The target is a thioredoxin family protein from a Candidatus Helarchaeota archaeon.

Target sequence: MVKEFMEAEFKELIEKEPLVLVDYSAVWCGPCKMQHEVLDELEKKLDNVKIITIDIDKNLRMAQELSIHAVPTLQFFKDGKLVVFKTDEGDIDRLVGLRSADILEDLINRLAQQETEESA

Starting nanobody, numbered sequentially along the chain: QVQLVESGGGLVQAGGSLRLSCAASGYTSSIDVMGWFRQAPGKEREGVAAMRLRSGSTLYADSVKGRFTISRDKGKNTVYLQMDSLKPEDTATYYCAALTDDGGYYYERQWGQGTQVTVSS

A model of the two together, with the target as the first chain:
């Protein structure tokens, strides 16, 4: 089961784990429940990512600071840094809305294979 | 797009009661959850009570269970917070909040402007 974290625990986690997938969620959110089911399956299948959930209503300062206004929203952290995806329409640092296991597994595996010093 | 308007805040003595109202307008058919948060000076905003509008299911913070009751008008998008046995520590700005469904892929959080509740000892 994907574990719920609070902001303080999250900050410690991203320093320790090479790749973290964060699910921002709220209670009584239908698509969030569906996203949790996908993430639970991925957690059982994969050993190259740490997956956590953060309830935005229990972490309102963090949610406001990160401008999380919609749930579910996903972010990746690699080697302590927020992952930014480059797209044709610009850079994005989050996935808003329900995502399939196939899409997330592909992203996880590609991010986990990248070198720790990415072109910087 | 949804607008939330709170009313009913004020000054009350400890042990007293207040009833807050929140009227939703705009695209109210998208609202699945309505509820109340509060923020005391110097503290983070916290959840107080929530209701899933279709089922009437409710959820309360432990600190208010048995004293506060969330309810709604049937057929309307107005929710109420009946606050009984008020304590000085209930003093806060109370915010109405909603979760709105956007196409089944995500919910968006909506906030009201807030109403002040002050409980004197």
């Amino acid at each position: 089961m994907v574990k719920e974290f609070m902001e303080a625990e999250f900050k410690e986690l991203i320093e320790k784990e090479p790749l973290v997938l964060v699910d921002y969620s709220a209670v009584w959110c239908g698509p969030c429940k569906m996203q949790h089911e996908v993430l639970d399956e991925l957690e059982k299948k994969l050993d190259n990512v740490k997956i956590i959930t953060i309830d935005i209503d229990k972490n309102l300062r963090m949610a406001q600071e990160l401008s999380i206004h919609a749930v579910p929203t996903l972010q990746f952290f690699k080697d302590g840094k927020l992952v930014v995806f480059k797209t044709d329409e610009g850079d994005i640092d989050r996935l808003v809305g329900l995502r399939s296991a196939d899409i997330l597994e592909d992203l996880i595996n590609r991010l986990a294979q990248q070198e720790t010093e990415e072109s910087a | 797009q949804v607008q939330l308007v709170e009313s009913g805040g004020g000054l009350v003595q400890a042990g007293g009661s207040l009833r807050l109202s929140c009227a939703a307008s705009g695209y109210t058919s998208s609202i699945d959850v309505m509820g109340w948060f509060r923020q005391a000076p110097g503290k983070e905003r916290e959840g107080v009570a929530a209701m899933r509008l279709r089922s009437g299911s409710t959820l309360y913070a432990d600190s208010v269970k048995g004293r506060f009751t969330i309810s709604r008008d049937k057929g309307k998008n107005t929710v109420y917070l009946q606050m009984d046995s008020l304590k000085p520590e209930d003093t806060a700005t109370y915010y109405c909040a909603a979760l709105t469904d956007d196409g089944g892929y995500y919910y968006e959080r909506q906030w009201g402007q807030g109403t002040q509740v002050t409980v004197s000892s």

Every structure and outcome here comes from computation, and none from an assay.

Is R109S likely to be harmful to binding? Yes, it is predicted to be very harmful. In the parent, the starting nanobody, R109 of CDR3 forms a salt bridge with target D57 and a backbone hydrogen bond with target H69. The candidate has no reliable modelled pose. Serine could still offer the backbone bond, so the loss of the long, positive side chain is the probable cause. The parent stays.

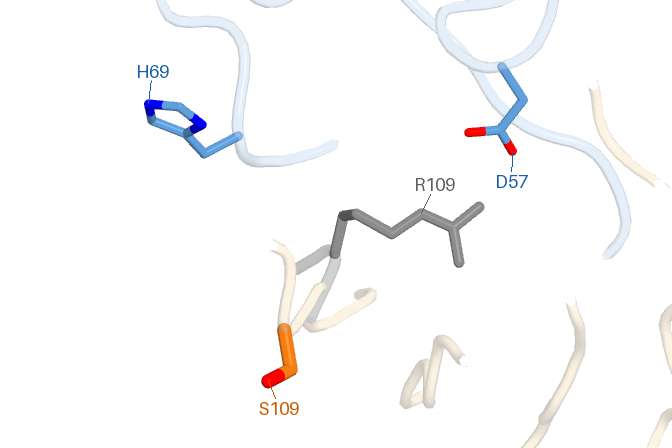
R109S overlaid on the parent's pose near target D57 and H69, with the old side chain gray, the new one orange and target residues blue. Here and below, any dashes link polar atoms that lie close in one sampled model; the text counts only contacts that most of the models share.

Does S57L+Y105Q leave predicted binding intact? Yes, and it improves it. Binder position 57, in CDR2, lies against target W28 before and after, and leucine may give the indole ring a better nonpolar partner. In CDR3, position 105 keeps its backbone hydrogen bond with target L98, which needs no aromatic ring. Neither mutation can be credited alone, and both pass into the new parent.

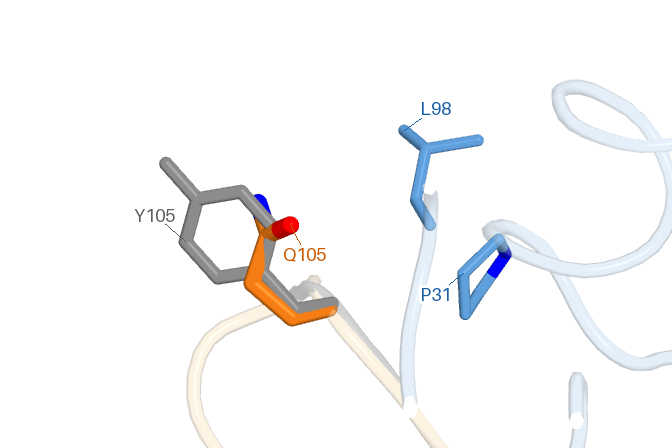
Y105Q beside target P31 and L98.

What is the predicted verdict on D32A+E108W: a help, a hindrance, or neither? A serious hindrance, with no dependable pose. Binder D32, in CDR1, has no consistent target contact, and E108, in CDR3, only grazes target H69 and A70. The pair removes two negative charges and adds a bulky ring, but this candidate cannot show which change matters. Both are dropped.

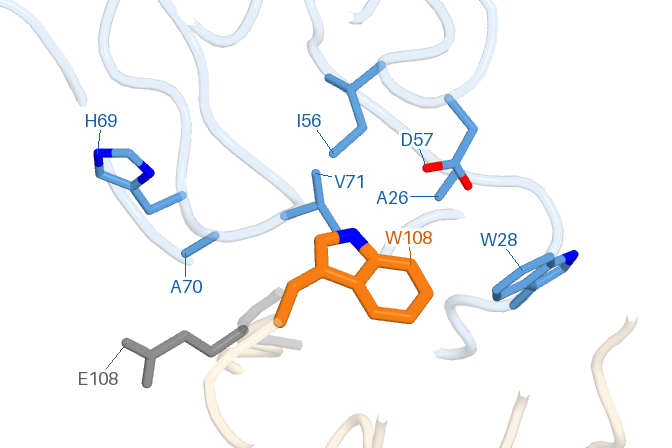
E108W with target residues including W28, D57, H69 and A70.

Should E108W alone be considered a downgrade from the parent? Yes, a large predicted downgrade, again without a trustworthy pose. This mutation is enough to account for the previous result, leaving the effect of D32A unknown. The glutamate's faint contact with target H69 and A70 explains little. Tryptophan may be too large here, or the charge may help organize CDR3.

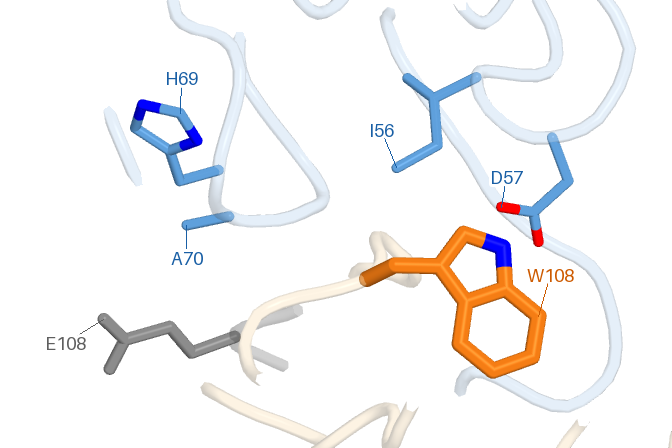
E108W overlaid on the parent's pose near target I56, D57, H69 and A70.

Would Y106S be expected to bind better or worse than the parent? Worse. The CDR3 tyrosine rests on target A70, V96 and G97, whereas serine merely brushes P31, V71, P72, V96 and G97. This largely nonpolar patch seems to suit a broad ring better than a small polar group. Binder R52 is no longer close to the like charge of target K33, but any relief is insufficient, and Y106 stays.

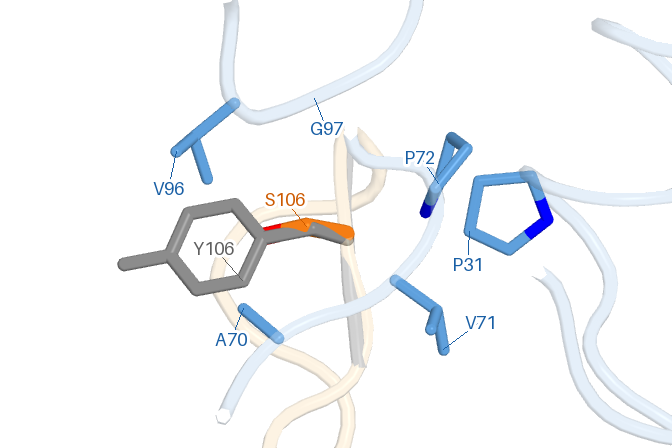
Y106S among target P31, A70, V71, P72, V96 and G97.

Is T58R likely to harm binding? Yes, the prediction is worse than the parent's. This CDR2 position makes only glancing contact with target W28 as either threonine or arginine, and binder A50 actually settles more closely against W28. The contacts do not explain the decline, and the mutation is discarded.

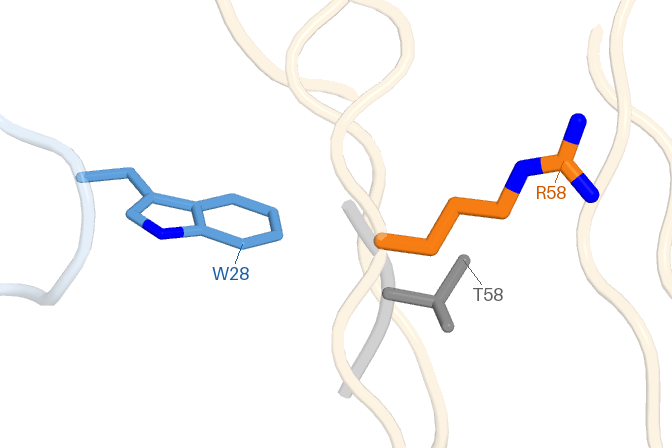
T58R near target W28.

Does R52F preserve predicted binding? No, it impairs it severely, and no convincing pose emerges. Binder R52, in CDR2, lies against target W28 and near the positive K33. Phenylalanine would remove that possible repulsion and offer ring stacking, yet it fares far worse. Arginine's reach, or a cation–π interaction with the tryptophan, may matter more, so it is retained.

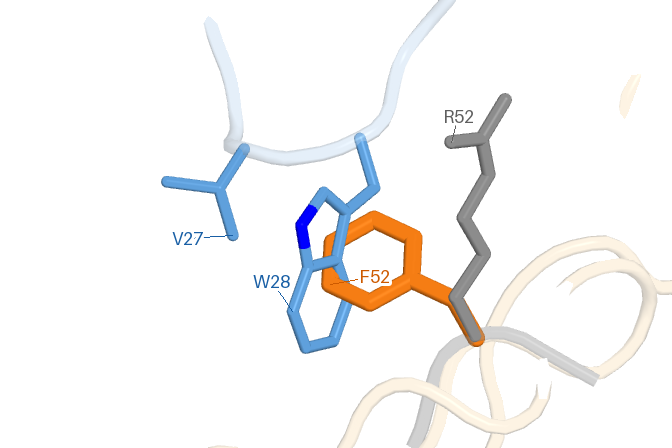
R52F overlaid on the parent's pose beside target V27 and W28.

Is Y106S+E108W predicted to help, hinder, or do neither? It hinders greatly. The parent's CDR3 covers target A70, V96 and G97 with Y106 and skims H69 and A70 with E108, while the candidate cannot be placed with confidence. Each mutation is unfavorable alone, and there is no sign that shrinking one side chain makes room for enlarging the other.

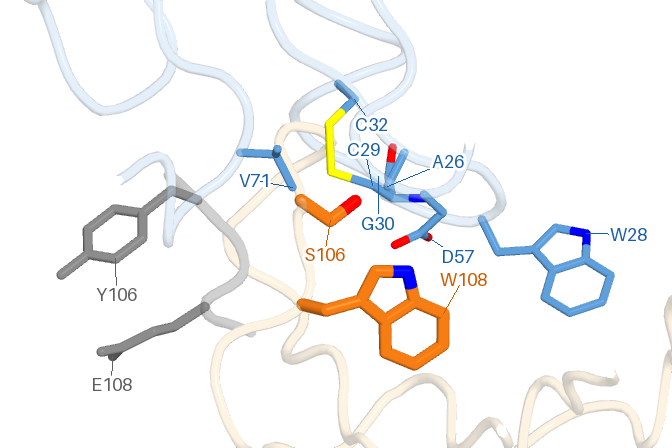
Y106S+E108W overlaid on the parent's pose, with target residues including W28, C29, D57 and V71.

Does A50V+Y106V count as a downgrade? Yes, a predicted downgrade. In CDR2, valine turns position 50's light touch on target W28 into real packing. In CDR3, V106 keeps target A70 and G97 but trades V96 for V71. Binder Q105 also gains contact with target L98, and binder R52 is no longer near target K33. The mutations are not separated, but together with Y106S the result suggests that smaller side chains replace the tyrosine poorly. Neither is kept.

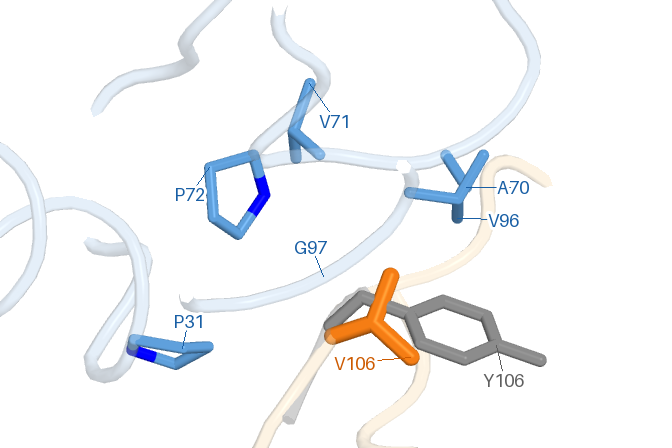
Y106V with target residues including A70, V71, V96 and G97.

Would L99P bind better or worse than the parent in the prediction? Far worse, with no settled pose. Binder L99, early in CDR3, has only marginal contact with target A26 and V27, so lost packing seems an incomplete explanation. Proline removes a backbone NH and restricts the chain's angles, which could distort the loop. Leucine remains.

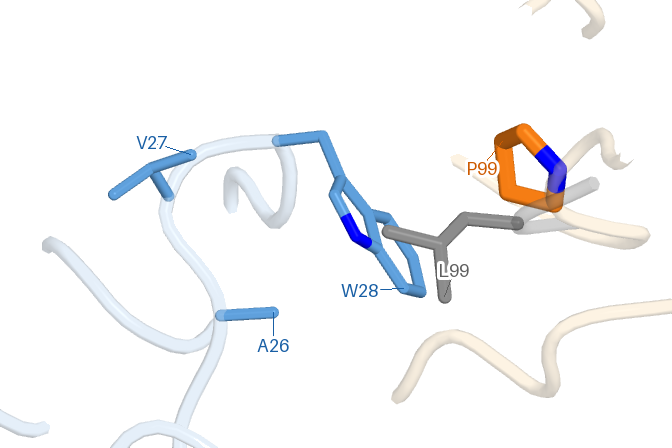
L99P near target A26, V27 and W28.

Is V33F+E108M likely to be harmful? Yes, it is predicted to be very harmful, and the pose becomes uncertain. Binder V33, in CDR1, already sits against target W28, where phenylalanine might crowd the ring. Methionine, like tryptophan earlier, removes the charge of binder E108 at the edge of target H69 and A70. Either mutation could be responsible, and both are set aside.

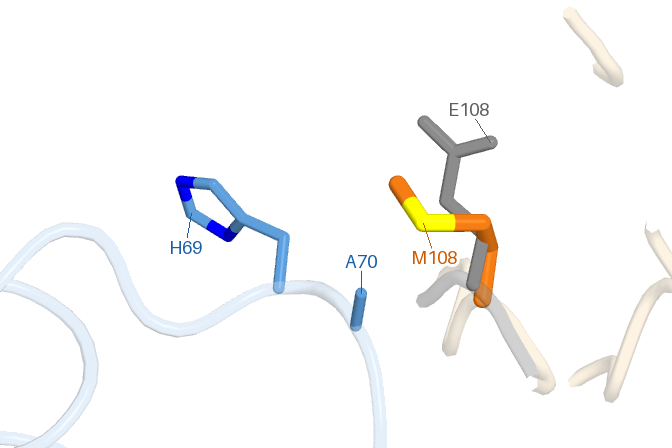
E108M beside target H69 and A70.

Does A50Q+Y107S leave binding intact? Yes, and it is predicted to improve it. Binder position 50 goes from grazing target W28 to lightly touching V27, W28 and D57. In CDR3, S107 gives up the tyrosine's packing on target C29 and P31 but keeps the backbone hydrogen bond with V71. Binder L99 now meets C29, and binder R52 is no longer close to target K33. Removing the ring may let the loop settle differently, though the glutamine could also contribute. The pair joins the parent.

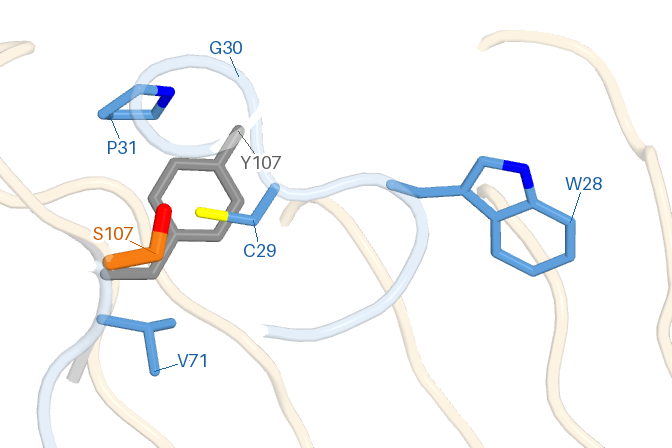
Y107S with target W28, C29, G30, P31 and V71.

How is R52K+R109G predicted to turn out: a help, a hindrance, or neither? A major hindrance, leaving no credible pose. In the parent, R52 leans on target W28, and R109 bonds with target D57 and H69. Lysine keeps the charge but lacks arginine's flat guanidinium group, and glycine cannot form a salt bridge. Given R109S, the change at 109 may suffice, so lysine at 52 cannot be judged. Both arginines stay.

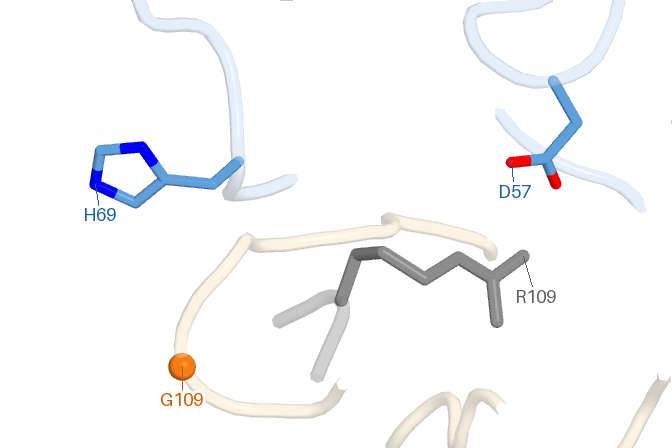
R109G overlaid on the parent's pose near target D57 and H69.

Should L99F+G104A be considered a downgrade? Yes, a steep one by prediction. Within CDR3, F99 exchanges leucine's contact with target C29 for A26, W28 and V71, and A104 adds a faint touch on target L98 to that on P31. Binder Q50, S107 and E108 gain packing on target W28, C29 and H69, respectively. The framework, however, loses F37's contact with target L60, and E44's packing and salt bridge with target R61. The bulkier loop may shift the nanobody away from that helix, though neither mutation is isolated. The parent is unchanged.

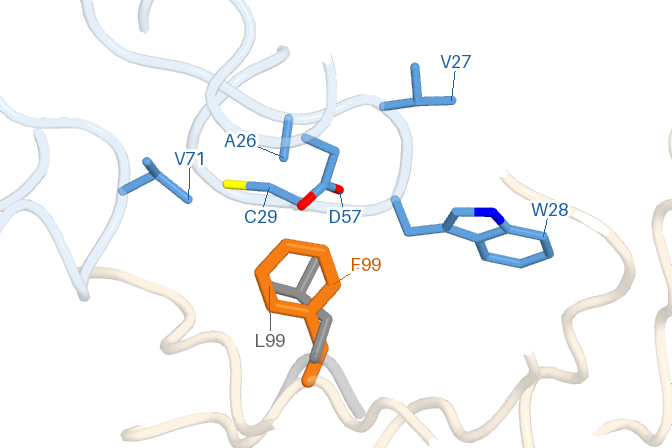
L99F among target A26, V27, W28, C29, D57 and V71.

Would Q105G be expected to bind better or worse than the parent? Better. The backbone hydrogen bond to target L98 persists, as it does with tyrosine and glutamine, and binder D101 now packs against target P31. Glycine's small size or flexibility may let CDR3 fit more closely. This candidate becomes the parent.

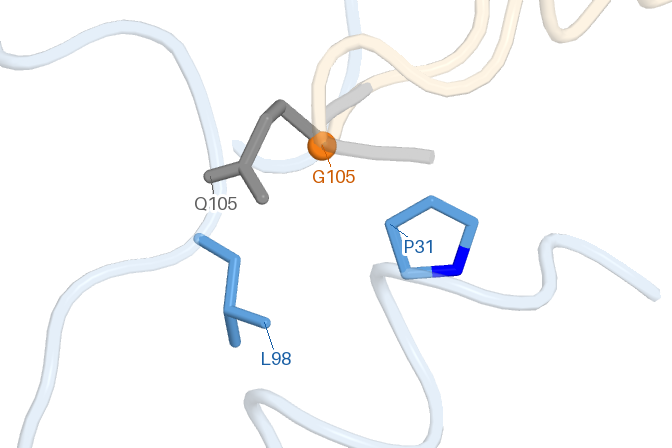
Q105G beside target P31 and L98.

Is L57S+S107Y likely to be harmful to binding? Yes, likely harmful. Both mutations restore starting residues. Binder S57 still contacts target W28, and Y107 regains target C29 and P31 while keeping its backbone bond with V71. Meanwhile, binder L99 loses C29 and binder D101 loses P31, so the tyrosine may displace its neighbors from the same surface. The loss of leucine could also matter. The parent stays.

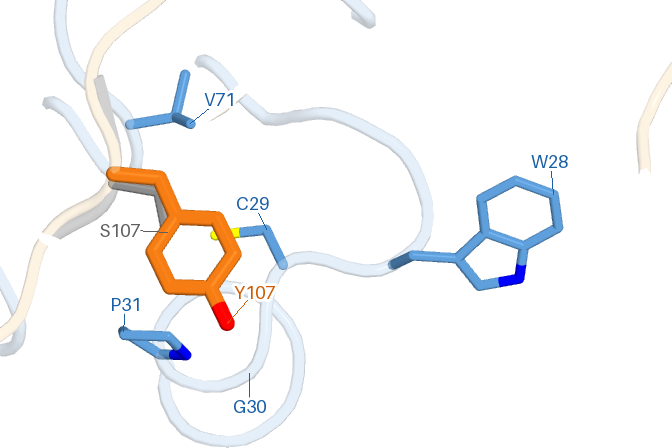
S107Y with target W28, C29, G30, P31 and V71.

The best design is therefore the Q105G candidate, which differs from the start by A50Q+S57L+Y105G+Y107S. It has a confidently modelled interface and is predicted to bind far better than the starting nanobody.

Final sequence: QVQLVESGGGLVQAGGSLRLSCAASGYTSSIDVMGWFRQAPGKEREGVAQMRLRSGLTLYADSVKGRFTISRDKGKNTVYLQMDSLKPEDTATYYCAALTDDGGGYSERQWGQGTQVTVSS

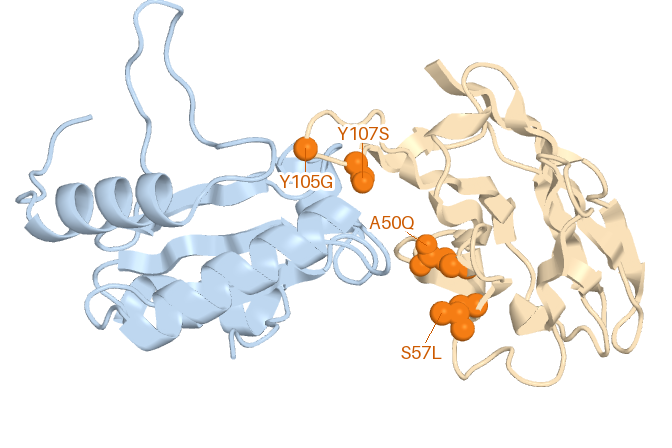
The final complex, with the target pale blue, the binder pale orange and side chains that differ from the start as orange spheres.

The predictions favor a binder that surrounds target W28 with V33, R52, L57 and L59, and runs its CDR3 backbone along the target, hydrogen bonding from positions 105, 107 and 109 to target L98, V71 and H69. Glycine is preferred at binder 105, and serine at 107 does well alongside Q50, with L99 and D101 covering target C29 and P31. Position 106 favors tyrosine over target A70 and V96, and position 109 favors arginine to pair with target D57. The framework completes the modelled interface, with F37, R45 and W111 against target L60 and E44 against target R61.

The predictions argue against removing the arginine at binder 52 or 109, shrinking Y106, or introducing proline at 99, tryptophan at 108 or arginine at 58. Phenylalanine at 33 or 99 and methionine at 108 are suspect, though tested only in pairs. New contacts are not enough to recommend a mutation, especially if existing ones are lost, and a residue that hardly reaches the target may still be important to the predicted fit.